Side-chain swaps in a minibinder against a Chloroflexota XRE family regulator

The site on this XRE family transcriptional regulator from Chloroflexota poses a mixed chemical problem. An exposed strand offers backbone hydrogen bonds, while the helix beside it intersperses aromatic rings with polar and acidic side chains. A binder has to cover the nonpolar surface without leaving polar groups buried and unpaired. All structures were predicted, and computation rather than measurement decided whether a change strengthened, weakened or maintained binding.

Target sequence, possibly a single domain: MKITAYVSGALTGGDEIELLKHFYERIAETCKSAGIDAYVPHLVSDPIGNPNMTPEEVYDLDRRQVLDSNLLVAYVGYPSLGVGQEIEIARENNIPVVMLMENDRRISRMARGNPAVVAEIHFTDQDDALHQLSHWLKEWKA

Starting binder: MEVKVPLFKREDGALHIVFYGGDNSEESIKRFEKSMDVKLLATITIEIKDPSNIPDEIIEKVYDYLEENGLDGSKVSFLFIKPKDFRRAR

The binder had 90 residues, and every residue numbered above 100 below belongs to the target. In the starting model, binder strand 4 paired with target E120 and H122, and binder helix 1 lay against target H131, Q132, H135 and E139. Each trial was compared with the baseline, the best design up to that point.

Trial 1. R31A in helix 1 and D56W in helix 2 gave a design far inferior by the score. R31 had formed a salt bridge with target E139, and D56 another with R112. Alanine only grazed H135, while tryptophan rested against R106 and R112. That packing probably could not replace two charge pairs.

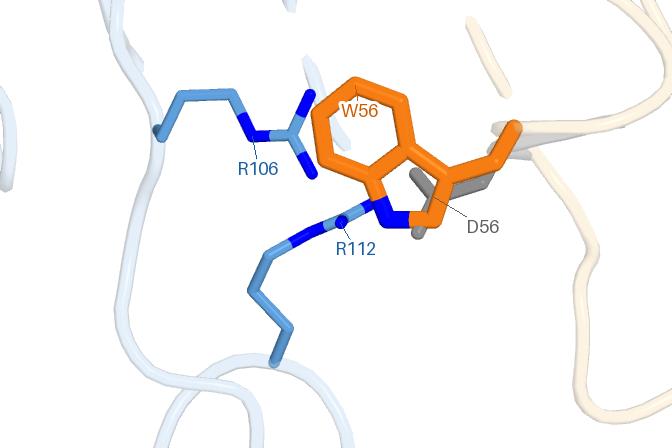
D56W near target R106 and R112, with the old side chain gray, the new one orange and target residues blue. In every panel, a dashed line is a polar contact in that particular model; the discussion ignores those that don't recur across predictions.

Trial 2. With M36Q in helix 1 and F78H in strand 4, the score was far inferior. Glutamine hydrogen-bonded to the backbone of target H131 but lost methionine's packing on Q132. Histidine kept phenylalanine's contacts with H122 and added a hydrogen bond. The new bonds may not have repaid the cost of stripping water from these more polar side chains.

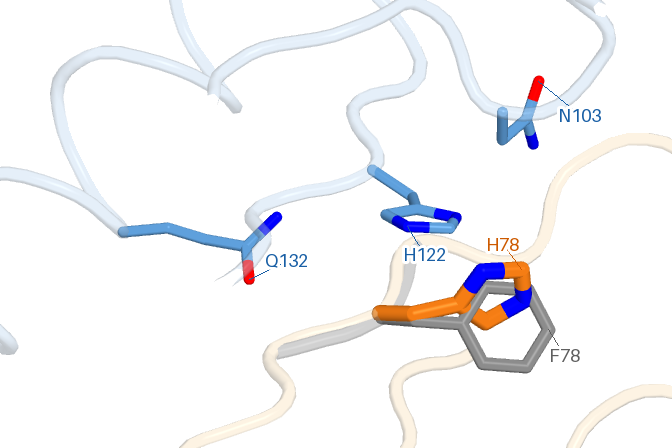
F78H with target N103, H122 and Q132.

Trial 3. M36N, paired with F86I in the binder's terminal loop, proved far inferior to the baseline. Asparagine hydrogen-bonded to target H131 and H135 but no longer packed on Q132. Isoleucine made no stable contact where F86 had covered P115 and V118. Lost nonpolar coverage was a plausible cause.

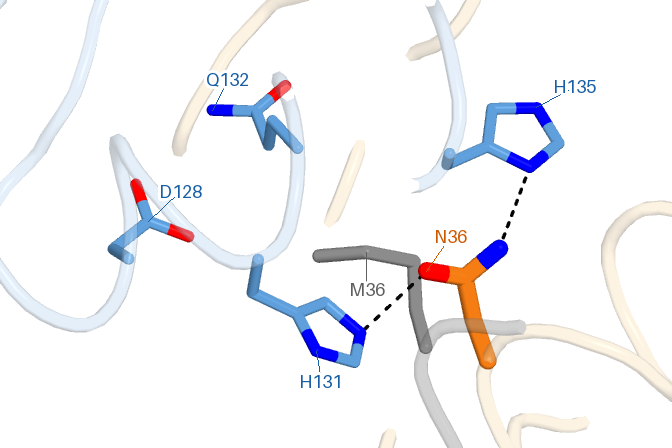
M36N among target D128, H131, Q132 and H135.

Trial 4. Y63N in helix 2 and L79V in strand 4 were inferior by the score. Y63 had only brushed target N103, and asparagine made no lasting contact. The shorter valine packed on Q132 instead of I121, trading a hydrocarbon partner for a polar one that presumably suited it less.

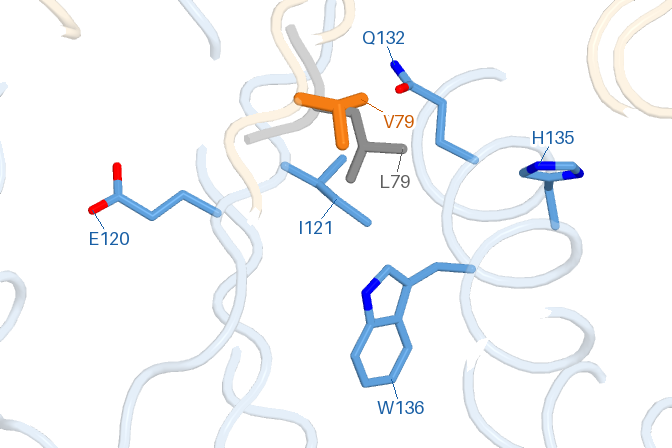
L79V with target I121, Q132 and W136.

Trial 5. Combining R31K with F78V also gave an inferior result. Lysine kept the salt bridge to target E139, and valine kept the backbone pairing with H122, but both lost their predecessors' packing. The binder shifted, gaining contacts near T124 while losing the D56 salt bridge to R112 and the I81 contact with W136. The larger side chains may have helped hold it in position.

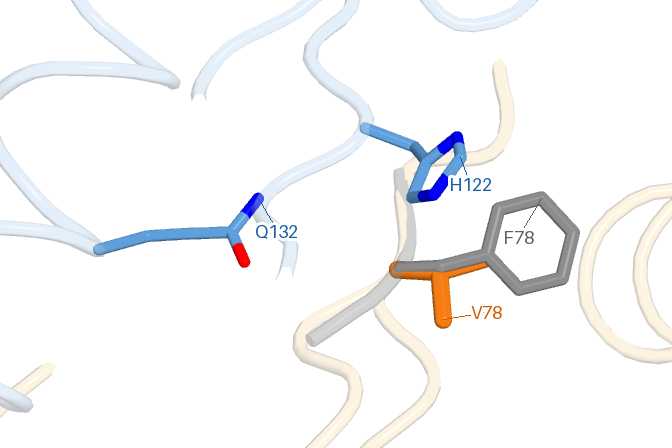
F78V beside target H122 and Q132.

Trial 6. Y20R in strand 2 and F80L in strand 4 scored as far inferior. Y20 had hydrogen-bonded to target H135, and F80 had paired with the E120 backbone while packing on E120 and H122. The variant could not be placed reliably, so its contacts offered no explanation.

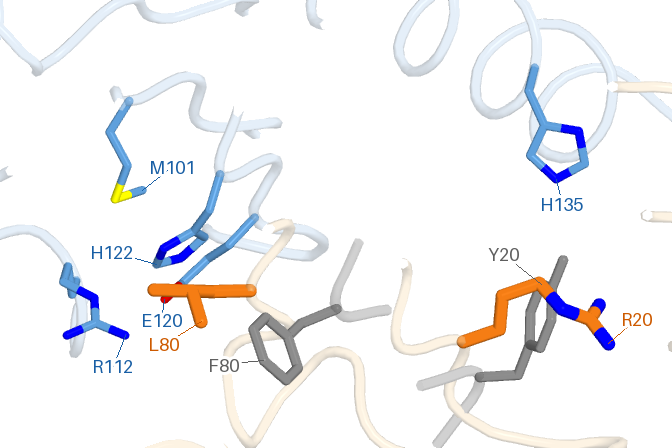
F80L and Y20R, overlaid on the baseline pose, with target E120, H122 and H135.

Trial 7. The design carrying S77D in strand 4 and R88Y in the terminal loop was far inferior, and its position on the target was uncertain. S77 had hydrogen-bonded to target D128 and Q132, whereas R88 had scarcely reached W140. Repulsion between the new aspartate and D128 was a possible cause.

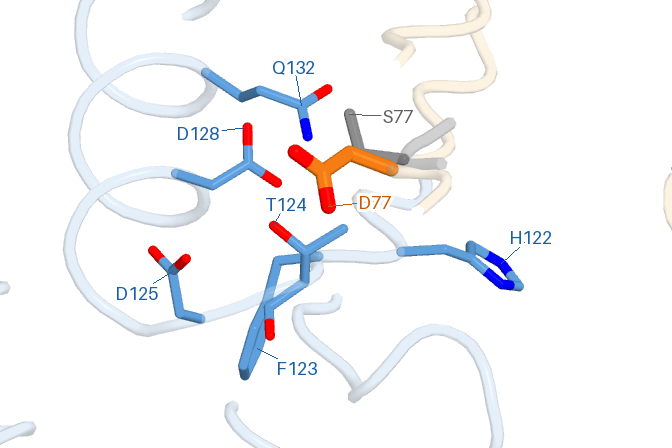
S77D, overlaid on the baseline pose, near target D128 and Q132.

Trial 8. S35T in helix 1 and I81W in strand 4 left the score essentially unchanged. Threonine still packed on target H135, but a backbone hydrogen bond to H131 replaced serine's bond to H135. Tryptophan extended isoleucine's W136 contact to E139 and W140, while binder F80 lost its packing on E120. Gains and losses may have cancelled, and the baseline was retained.

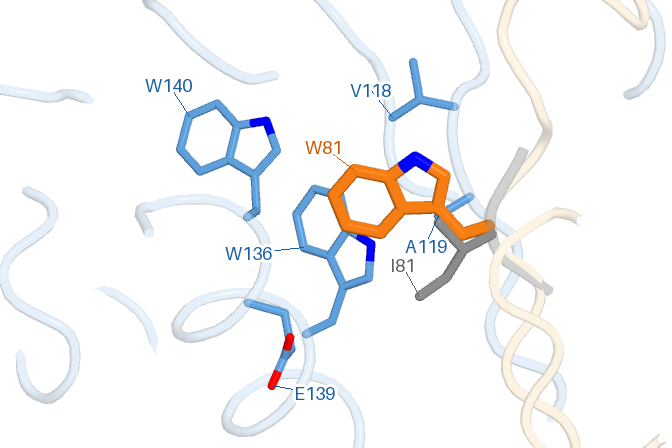
I81W with target W136, E139 and W140.

Trial 9. S35L together with F78Q was far inferior by the score. Leucine removed the hydroxyl that had bonded to target H135, and glutamine removed the ring that had lain against H122. Either loss could have mattered, but no dependable model of the complex emerged.

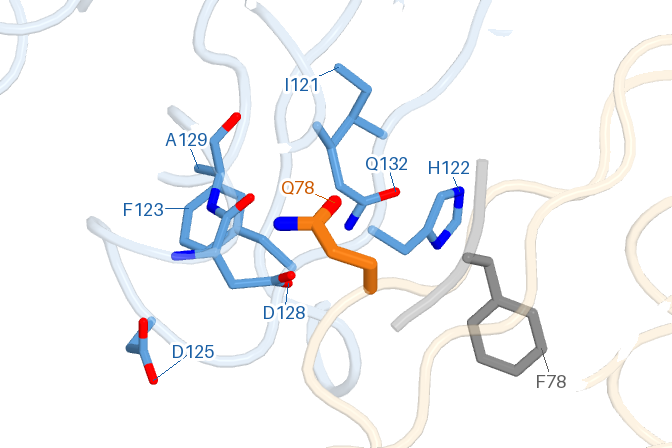
F78Q, overlaid on the baseline pose, near target I121, H122 and Q132.

Trial 10. F78R and F80L produced a far inferior design, again without a credible placement. Both phenylalanines had packed on target H122, so the strand may have suffered from losing the two rings at once.

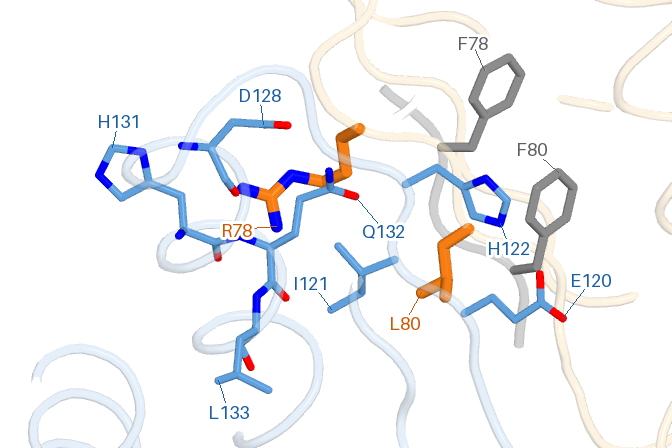
F80L and F78R, overlaid on the baseline pose, with target E120, I121 and H122.

Trial 11. For L79F and R88E, the score was far inferior. Phenylalanine kept leucine's contact with target I121 and added Q132 and W136, while glutamate lost arginine's marginal contact with W140. Binder K82 gained a salt bridge to E120, but S77 lost its bond to D128 and I81 its packing on W136. The larger ring may have displaced its neighbors.

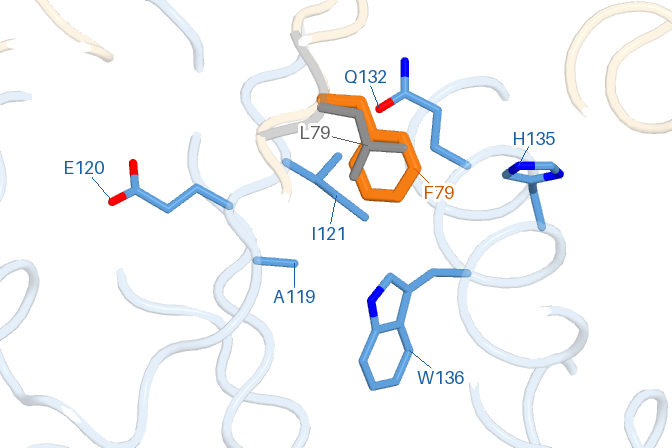
L79F among target I121, Q132 and W136.

Trial 12. R31K and F32M, both in helix 1, were far inferior to the baseline. Lysine preserved the salt bridge to target E139 without arginine's packing, and methionine touched H135 as phenylalanine had. Binder M36 gained packing on H135 as S35 lost it. These modest changes did not explain so large a decline.

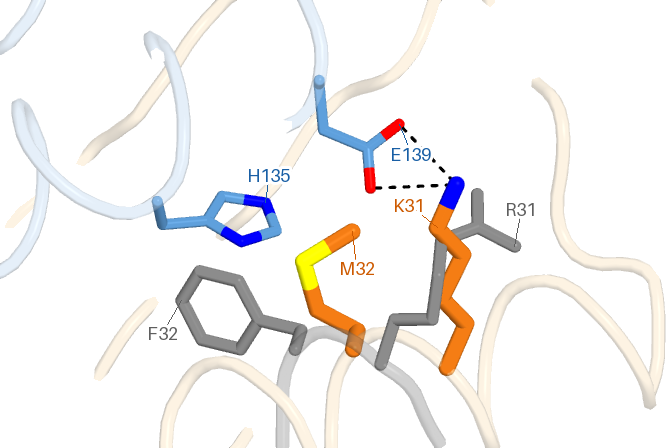
R31K and F32M with target H135 and E139.

Trial 13. P55F in helix 2 and D85A in the terminal loop were superior by the score, and both entered the baseline. Proline had only skimmed target R112 and E120, whereas phenylalanine packed on E120, whose methylene groups can support a ring. Neither residue at position 85 made a stable contact. The added packing might have helped, as might removing a charge or a proline from a helix, but the swaps were not tested separately.

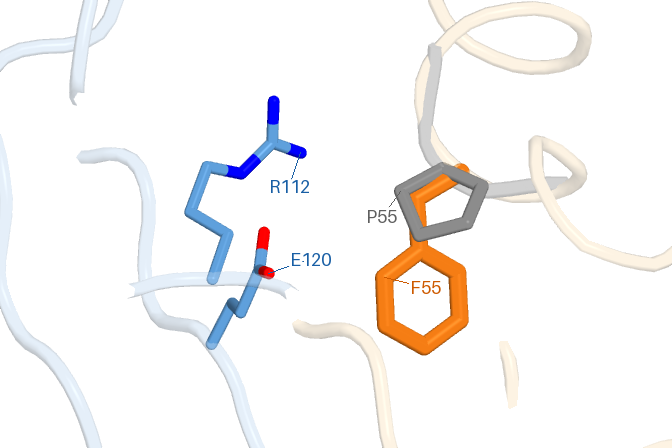
P55F near target R112 and E120.

Trial 14. F80L and I81T, adjacent in strand 4, gave a superior design that became the new baseline. Leucine kept the backbone pairing with target E120 but gave up the ring's packing on E120 and H122. Where isoleucine had packed on W136, threonine hydrogen-bonded to it and packed on A119, a pairing suited to its hydroxyl and methyl groups. The binder shifted, with Y20 and R31 gaining packing on E139 and A85 on V118. F80L had also appeared in two far inferior designs, so its effect may have depended on the accompanying swaps.

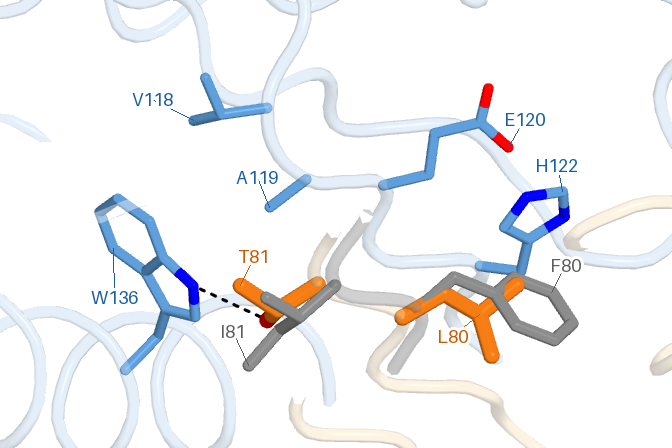
F80L and I81T with target A119, E120, H122 and W136.

Trial 15. By the score, L79P with F86V was far inferior. In the current baseline, L79 packed on target I121 and W136, and F86 on E139 and W140. The variant had no trustworthy pose. Proline lacks a backbone NH and may have distorted the strand, while valine offered less surface than the ring.

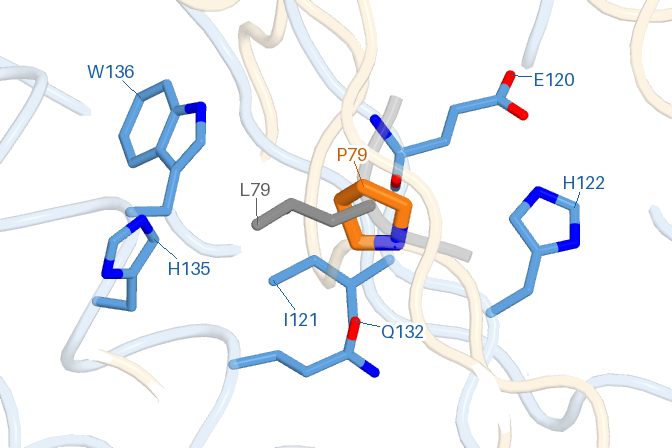
L79P, overlaid on the baseline pose, near target I121 and W136.

Trial 16. D56Y and L79Y yielded an inferior design. Y56 hardly reached target R112, so aspartate's salt bridge was lost. Y79 packed on Q132, H135 and W136 and made a backbone hydrogen bond to Q132, but left I121, and binder T81 lost A119. Contact with the target helix apparently did not offset these losses.

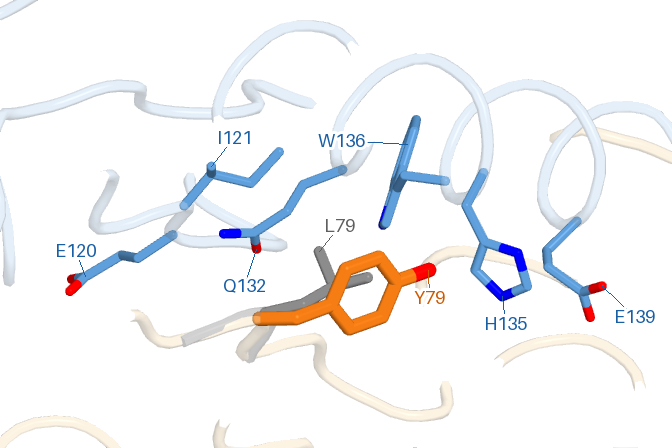
L79Y with target I121, Q132, H135 and W136.

Trial 17. F78R combined with L79A was far inferior by the score. Arginine retained phenylalanine's contacts with target H122 and added a hydrogen bond. Alanine made a backbone hydrogen bond to Q132 but lost leucine's packing on I121 and W136, possibly leaving a cavity. The binder moved, and its packing through Y20, R31 and A85 disappeared.

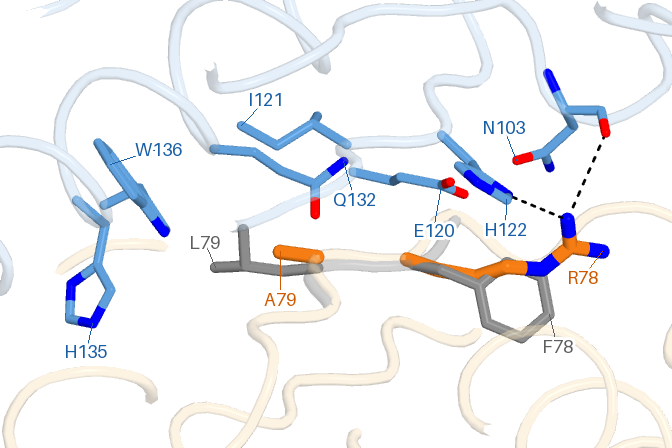
F78R and L79A with target I121, H122, Q132 and W136.

The best design was that of trial 14, carrying P55F, F80L, I81T and D85A. It was superior to the start by the score, and its interface was predicted with confidence.

Final binder: MEVKVPLFKREDGALHIVFYGGDNSEESIKRFEKSMDVKLLATITIEIKDPSNIFDEIIEKVYDYLEENGLDGSKVSFLLTKPKAFRRAR

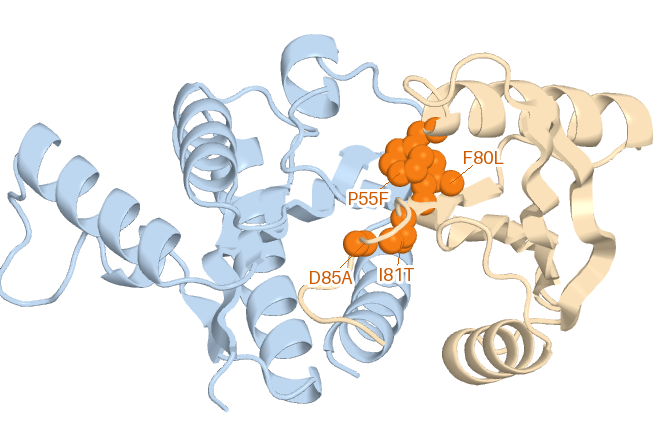
The final complex, with the target pale blue, the binder pale orange and side chains that differ from the start shown as orange spheres.

Because every trial combined two swaps, preferences at single positions remained inferences. The predictions favored a binder strand paired with the backbone of target V118, E120 and H122. Its preferred side chains were a small hydroxyl at 77 for D128 and Q132, phenylalanine at 78 against H122, and leucine at 79 between I121 and W136. Leucine at 80 was favored together with threonine at 81, which met A119 and W136.

Around that strand, the favored design placed Y20, F32 and S35 against target H135, M36 over H131 and Q132, F55 on E120, A85 on V118, and F86 on E139 and W140. Salt bridges joined R31 to E139 and D56 to R112. The predictions disfavored designs that removed those charge pairs, shortened R31 to lysine, put an acid beside D128, made positions 36 or 78 polar, or replaced L79 with a smaller or aromatic residue.